Side-chain changes in a minibinder against ribosomal protein uL18

The target is large ribosomal subunit protein uL18 from Helicobacter pylori.

Target sequence: MNAKALYKKKALRDRRKLRIKSKLLGDALRPRVSVFRSNRYFYAQAIDDVKQSTITHIDGRKMGFKNTQEDAKKLGALFAEELKKAGIERAVYDRNGYLYHGVVAAFAESLRENGIAL

Starting binder sequence: MEDYWEAVREFKSLGRPPSRRAKRLQRRLFRLFRRFQRYHRRHNRRKNYNAAHGLPQDGRDPIIRRLSRKLRRIERRIRRVARRLIRVLRQ

Predicted starting complex, target first:
């Protein structure tokens, strides 16, 4: 086994360890859409965990929206627009430990209604 | 966390290739944010558990208190790195 083959084997093992440690991983084709809630505002970003970068995001506070189901629906439509501009049609939904109802569910359903496969 | 969101926005909207220092700071910020997310999930899960069991959902619970302190420490580091990144991006 030559040095190049040993290097590739080690690199593949390291990548597998990263996937084993995380249940939710996004990449450039299917990013991780992670949500955050404050008392008043809702935020989300689409994360490429492989490149360790944010593809796009929404900031409910800056955009004039509140942490309500109605506003989460509007934010979902806007976020879906940003994802489509980036050539993204599917994502992994990361609830960030929040229960799937209310604002969190409304945002996810809005993404689906606007063409993003979760 | 407002500085974090500003740094994300500034990095995405940069009209030129980021410098080597900006790239390094962005990767550092990303790793800090992932660490923040891990503790934030634990904090949310503990609050869900406590709600379901009639337990305090605030600092009266020792586990929530400990997680809140950890999150505040990580958030302070995120703020420092985000501000530094913003300064570098605006050079």
């Amino acid at each position: 086994m030559n040095a190049k083959a040993l290097y590739k084997k080690k690199a593949l093992r390291d990548r597998r360890k990263l996937r084993i440690k995380s249940k939710l991983l996004g990449d450039a084709l299917r990013p991780r859409v992670s949500v955050f809630r404050s008392n008043r505002y809702f935020y989300a970003q689409a994360i490429d965990d492989v490149k360790q970068s944010t593809i796009t995001h929404i900031d409910g506070r800056k955009m004039g929206f509140k942490n309500t189901q109605e506003d989460a629906k509007k934010l979902g439509a806007l976020f879906a627009e940003e994802l489509k501009k980036a050539g993204i049609e599917r994502a992994v939904y990361d609830r960030n430990g929040y229960l799937y109802h209310g604002v969190v569910a409304a945002f996810a359903e809005s993404l689906r209604e606007n063409g993003i496969a979760l | 966390m407002e500085d974090y969101w500003e740094a994300v926005r500034e990095f995405k909207s940069l009209g030129r290739p980021p410098s080597r220092r900006a790239k390094r700071l962005q990767r550092r910020l990303f790793r800090l944010f992932r660490r923040f997310q891990r503790y934030h999930r634990r904090h949310n899960r503990r609050k869900n558990y406590n709600a379901a069991h009639g337990l305090p959902q605030d600092g009266r619970d020792p586990i929530i208190r400990r997680l809140s302190r950890k999150l505040r420490r990580i958030e302070r580091r995120i703020r420092r790195v985000a501000r530094r990144l913003i300064r570098v991006l605006r050079q």

Every structure here is computed, and every effect comes from comparing predicted interfaces rather than from measurement.

Does R9G, in the binder's first helix, damage binding to the target? It doesn't; predicted binding improves. The arginine forms a salt bridge with target D59 and lies against target H57 and K62, which puts its positive charge beside the lysine's. Glycine only grazes H57. Relief from that repulsion may outweigh the lost salt bridge. R9G is carried forward, and this variant becomes the reference, the best design so far, on which the next round builds.

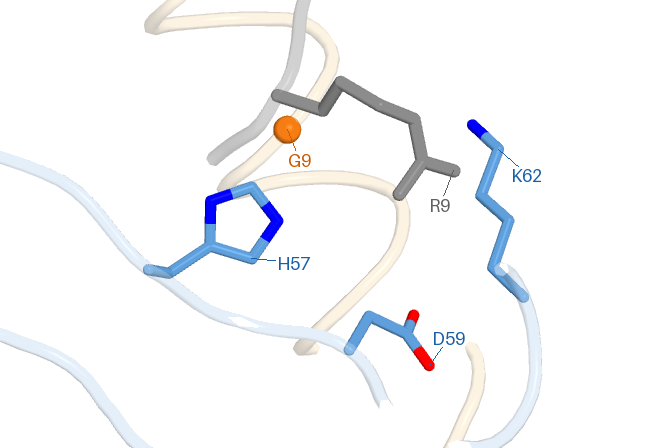
R9G beside target H57, D59 and K62, with the old side chain gray, the new one orange and target residues blue. Throughout, dashed lines are the polar contacts of just the one model drawn; the discussion ignores those that don't recur across predictions.

Is R34Q, in the second helix, positive, negative or null for affinity? Null, the prediction suggests. The arginine pairs with target D49 but sits near the positive target R32. Glutamine removes the repulsion and replaces the salt bridge with a hydrogen bond to D49, so gain and loss plausibly cancel. The change is not kept.

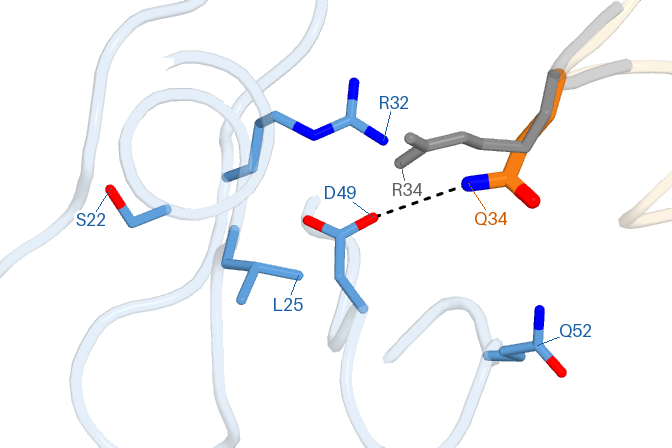
R34Q with target S22, L25, R32, D49 and Q52.

What is the expected binding outcome of W5F, K12S, F30I and N48Q together? Probably unchanged binding. Binder F5 keeps target F36 and Y43 but loses A44 and Q45, while binder I30 holds only Q52 of the target's I47, Q52 and S53. Position 12 shifts from target I55 and T56 to T54, and binder Q48 preserves the asparagine's contacts. New contacts from binder Q26 and R27 may offset the losses. The reference stays.

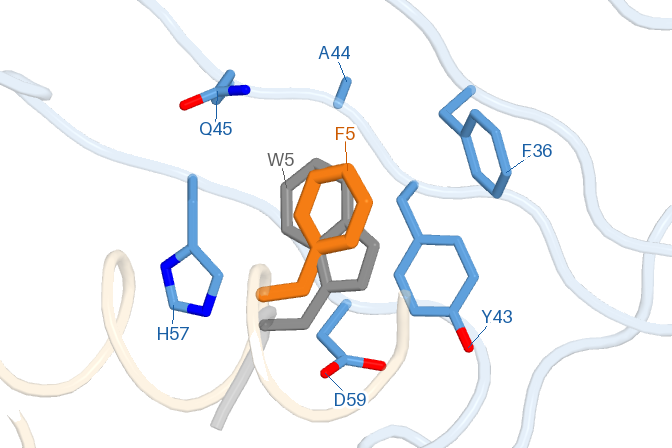
W5F with target F36, Y43, A44, Q45 and H57.

Relative to the reference, is a variant with W5Y, E6Q, F30K and R34W a tighter or a looser binder? Much looser, as modelled. Binder Y5 gives up target F36 and A44 while gaining H57, and binder K30 loses the phenylalanine's contact with target I47 and S53. Salt bridges from position 6 to target K62 and from position 34 to target D49 also disappear. No single change can be blamed, and none is kept.

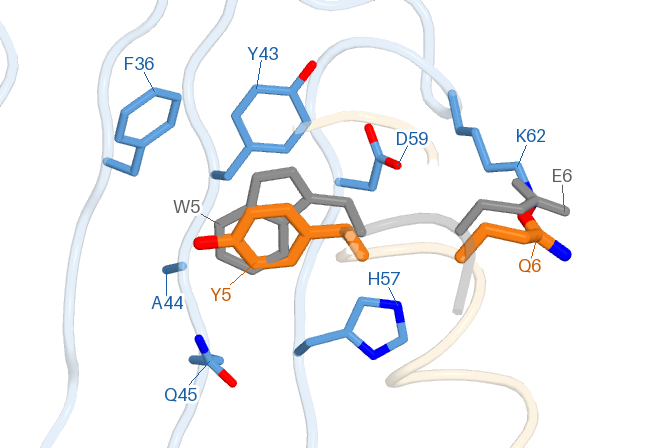
W5Y and E6Q with target F36, Y43, Q45, H57 and K62.

Is complex formation favoured or disfavoured by V8L, Q26Y, R27K and R45E? Slightly favoured, in the prediction. Leucine puts a larger nonpolar group against the same target residues as valine, T54 and H57. Binder Y26 trades a hydrogen bond to the target's Q52 backbone for bonds to S53 and the T54 backbone, and also rests against S53. Binder K27 bonds to the backbone of target K51 and Q52, where arginine had no lasting contact, while position 45 stays peripheral. The credit cannot be divided, and all four enter the reference.

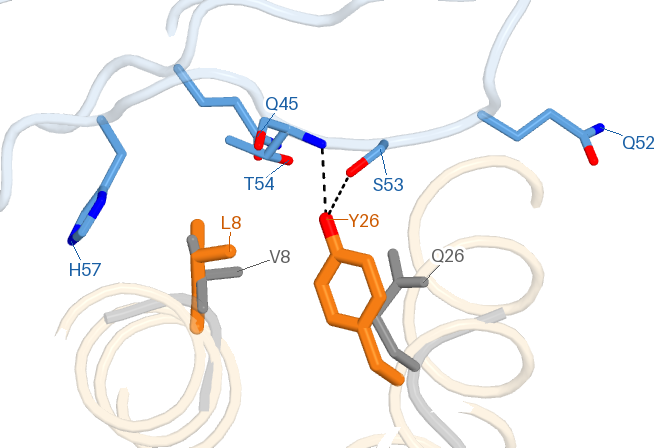
V8L and Q26Y with target Q52, S53, T54 and H57.

Do W5F, L8Q, R41N and N48Q reduce the binder's affinity? Yes, predicted affinity falls sharply. Binder F5 loses target A44 and H57, and Q8 places a polar amide where leucine made nonpolar contact. Binder N41 leaves target N96 for the G97 backbone, Q48 loses its bond to that backbone, and binder H40 and N44 lose their bonds to N96. Both helices are disturbed, so the cause may be shared. The set is dropped.

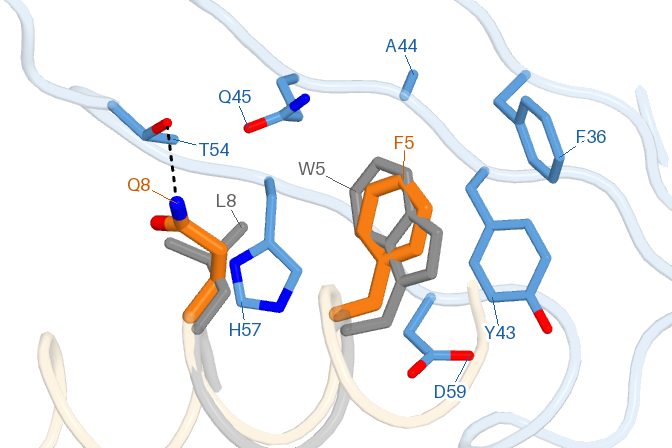
W5F and L8Q with target F36, Y43, Q45, T54 and H57.

Does F30H damage binding to the target? It doesn't; modelled binding is stable. Histidine loses the hydrophobic contact with target I47, but still lies against Q52 and S53 and adds a hydrogen bond to the Q52 backbone. The polar ring seems to make an even trade, and the reference retains F30.

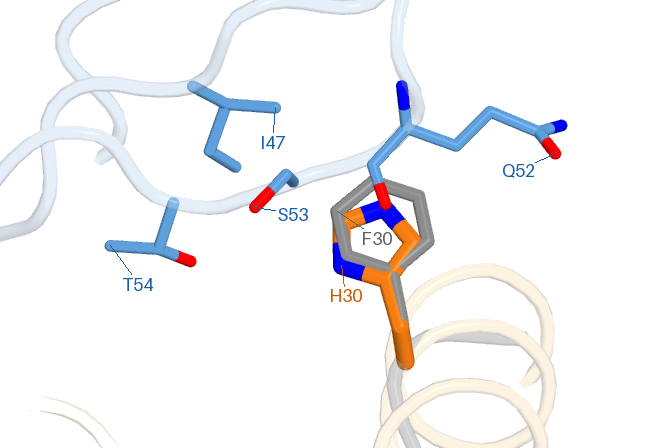
F30H with target I47, Q52, S53 and T54.

Should Q37T be rated positive, negative or null for affinity? Slightly positive, by the computed comparison. The glutamine, in the second helix, hydrogen-bonds to target S34, whereas the shorter threonine only brushes target N96. Binder R41 gains a hydrogen bond to N96 as binder H40 loses one. These contacts do not clearly explain the gain. T37 joins the reference.

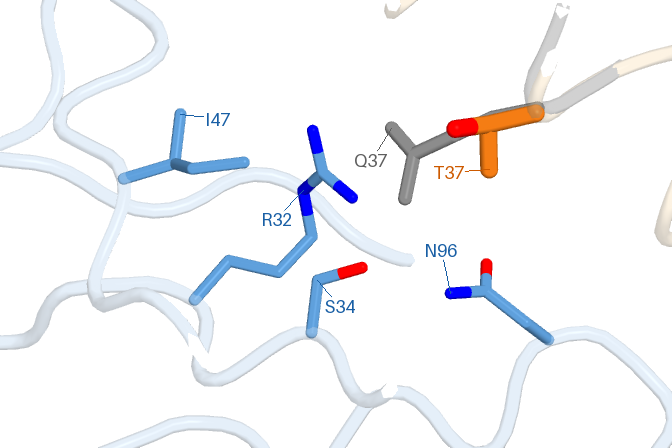
Q37T with target R32, S34, I47 and N96.

What binding outcome is expected of F33M? Probably no real difference. In the reference, this second-helix phenylalanine scarcely reaches target Q45, and methionine does no more. With so little contact at stake, exchanging one hydrophobic side chain for another apparently matters little. F33 stays.

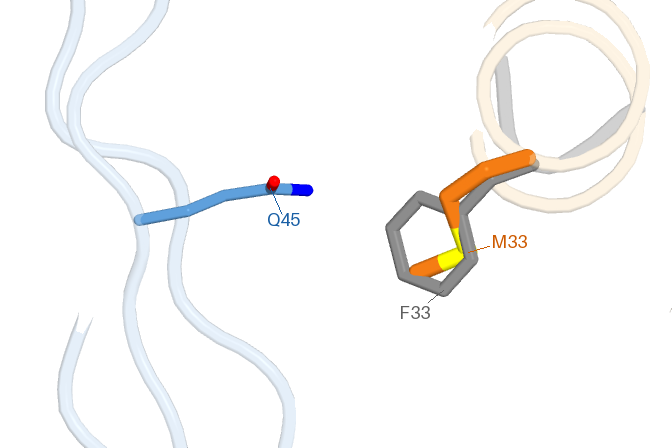
F33M beside target Q45.

Do W5Y, Y26L, F30T and T37N make a tighter or a looser binder than the reference? A far looser one is predicted. Binder Y5 keeps target Y43 and hydrogen-bonds to Q45, but loses A44 and H57. Binder L26 makes no stable contact and T30 hardly meets target Q52, although N37 gains a bond to target N96. Shrinking three aromatic side chains at once may remove too much packing, but their shares are unknown. None of the changes is kept.

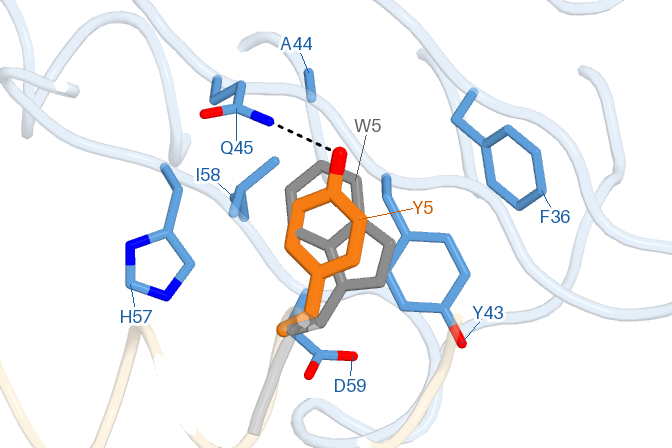
W5Y with target Y43, A44, Q45 and H57.

Does F33Q favour or disfavour complex formation? Neither; modelled formation is essentially unaffected. Glutamine turns a glancing contact with target Q45 into a hydrogen bond. Such a bond may gain little because both amides could otherwise bond to water. The reference is unchanged.

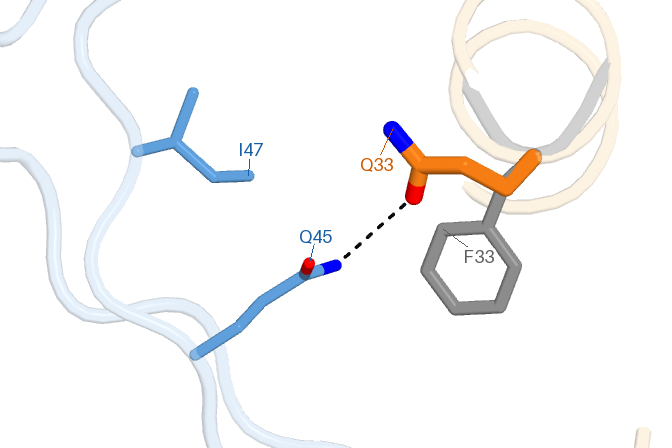
F33Q with target Q45 and I47.

Does Y26H reduce affinity for the target? No, it leaves predicted affinity about as it is. The tyrosine leans on target S53 and hydrogen-bonds to it and to the T54 backbone, while histidine finds no consistent partner. Those contacts thus seem less important than they look, a reason not to credit Q26Y alone for its group's earlier gain. Y26 remains.

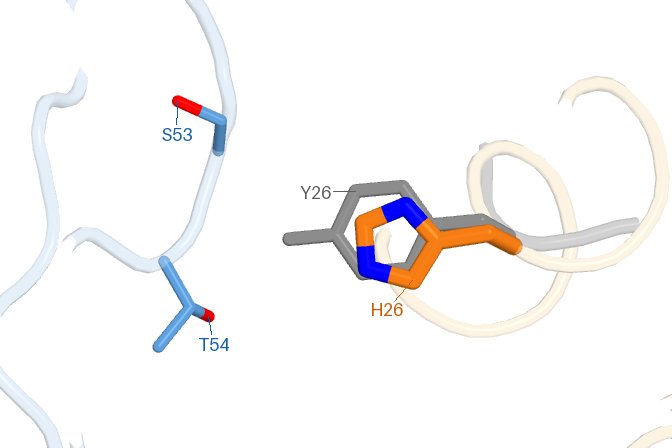
Y26H with target S53 and T54.

Does W5F on its own damage binding? It does; predicted binding suffers. Tryptophan spans target Y43, A44, Q45 and H57. Phenylalanine holds Y43 and Q45 and picks up target F36, but lets go of A44 and H57, suggesting that a single ring covers this strand surface less well. The earlier neutral result with W5F involved a different reference and companion changes that may have masked the cost. W5 is retained.

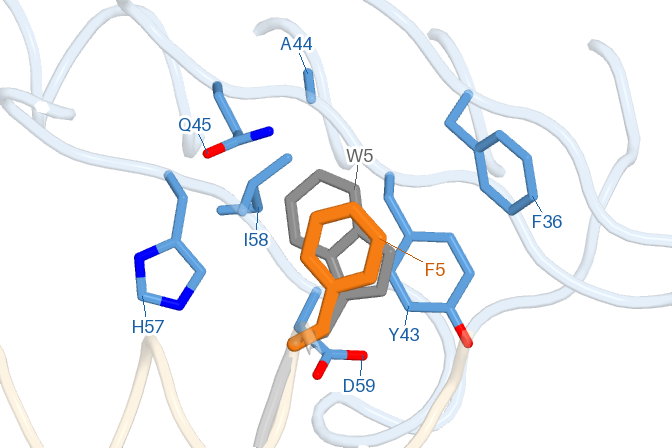
W5F with target F36, Y43, A44, Q45 and H57.

Is K12L positive, negative or null for affinity? Most likely null, as computed. The first-helix lysine hydrogen-bonds to the backbone of target T54, whereas leucine settles against target T54, T56 and H57. Added packing appears to make up for the lost bond without surpassing it, and K12 stays.

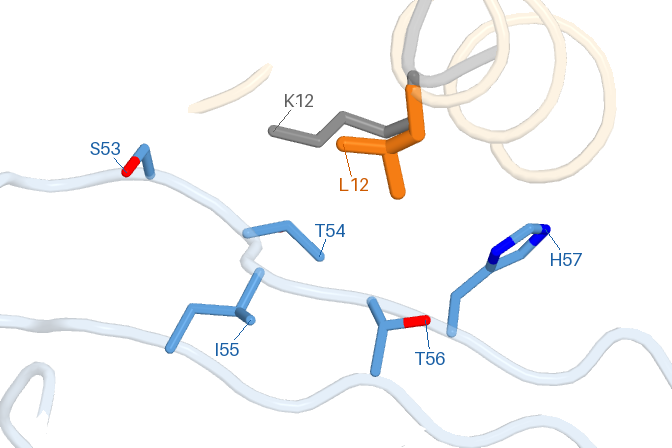
K12L with target T54, I55, T56 and H57.

What is the expected outcome of combining Y26T, H40L, N44M and N48I? Probably greatly diminished binding. The variant cannot be placed reliably on the target, so its new contacts are unknown. In the reference, binder H40, N44 and N48 hydrogen-bond to a target loop, at Y98 and the backbones of N96 and G97 respectively. Their nonpolar replacements cannot supply those bonds, a plausible cause, although the simultaneous loss of the Y26 ring prevents any firm attribution. The set is discarded.

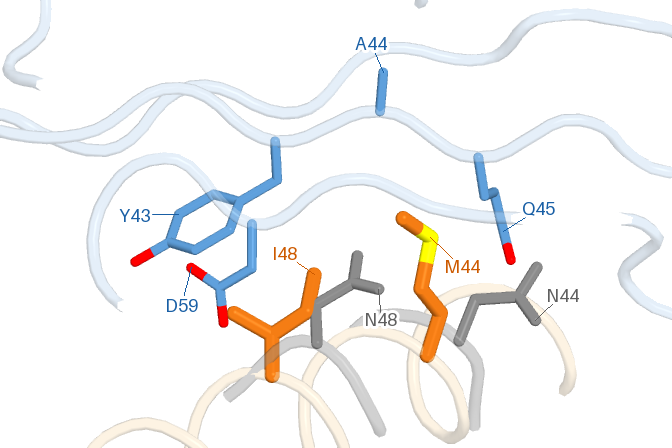
N44M and N48I, with the old binder laid onto the new pose and target Y43, A44, Q45 and D59 drawn.

Is the E2D variant a tighter or a looser binder? Neither; its predicted affinity roughly matches the reference. At the start of the first helix, aspartate preserves glutamate's salt bridge and packing with target R61 and adds a hydrogen bond to target Y43. Either length of acidic side chain seems to serve, and E2 remains.

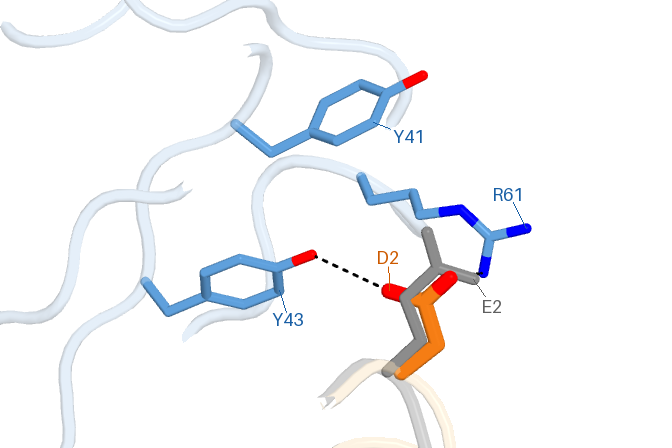
E2D with target Y41, Y43 and R61.

Is complex formation favoured or disfavoured by L8Y? Strongly disfavoured, according to the prediction. Tyrosine keeps leucine's contacts with target T54 and H57, adds T56, and hydrogen-bonds to the backbone from T54 to T56. Yet binder Y4 loses its packing on target Q45, binder W5 loses target A44, and binder Y26 loses its bond to target S53. The bulky ring may win its contacts by displacing its neighbours. L8 stays.

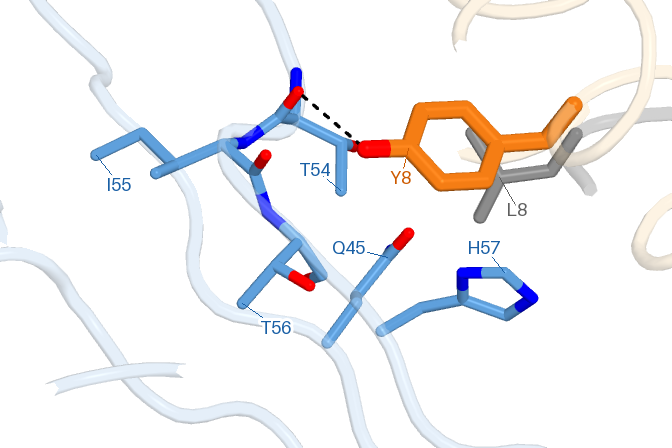
L8Y with target Q45, T54, I55, T56 and H57.

Does W5D reduce the binder's affinity? Yes, computed affinity drops steeply. Aspartate hydrogen-bonds to target H57 and forms a salt bridge with target K62, but abandons tryptophan's packing across Y43, A44 and Q45 and brings a negative charge beside target D59. Lost coverage and repulsion probably outweigh the new polar contacts. The reference keeps W5.

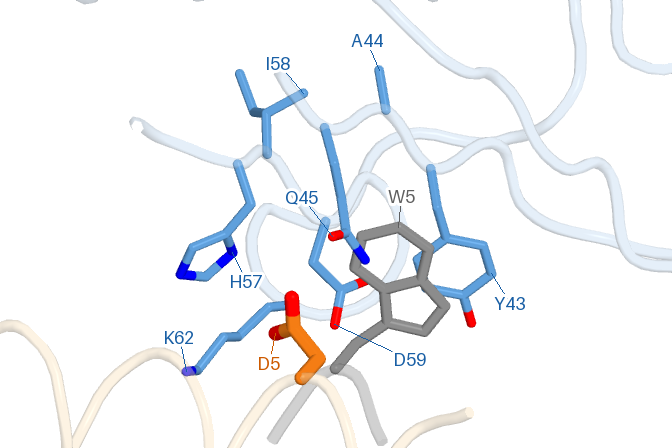
W5D with target Y43, A44, Q45, H57, D59 and K62.

The best design overall carries V8L, R9G, Q26Y, R27K, Q37T and R45E. It is predicted to bind far better than the start, and its interface is modelled with confidence.

Final binder sequence: MEDYWEALGEFKSLGRPPSRRAKRLYKRLFRLFRRFTRYHRRHNERKNYNAAHGLPQDGRDPIIRRLSRKLRRIERRIRRVARRLIRVLRQ

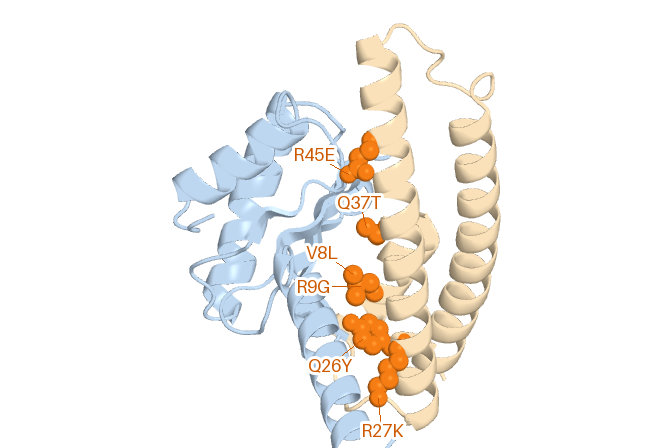
The whole final complex, with the target pale blue, the binder pale orange and side chains that differ from the start as orange spheres.

The predictions favour a first helix that covers the target's strands around Y43, Q45, T54 and H57. Binder position 5 does best with tryptophan: phenylalanine alone is worse and aspartate far worse. Position 8 suits a moderate aliphatic side chain such as leucine, and tyrosine should be avoided there despite its extra contacts. Glycine is preferred to arginine at position 9, near target K62, and either acid at position 2 can pair with target R61.

On the second helix, the predictions favour keeping polar H40, N44 and N48 against the target loop from N96 to L99, though the evidence comes only from grouped changes. Threonine has a slight edge over glutamine at binder position 37. Binder positions 26, 30, 33 and 34, like 12 on the first helix, tolerate the single changes tried, but replacing several aromatic contacts together is risky. Above all, the modelled interface favours preserving the tryptophan's broad packing and the loop hydrogen bonds, and an added contact is no guarantee of a gain.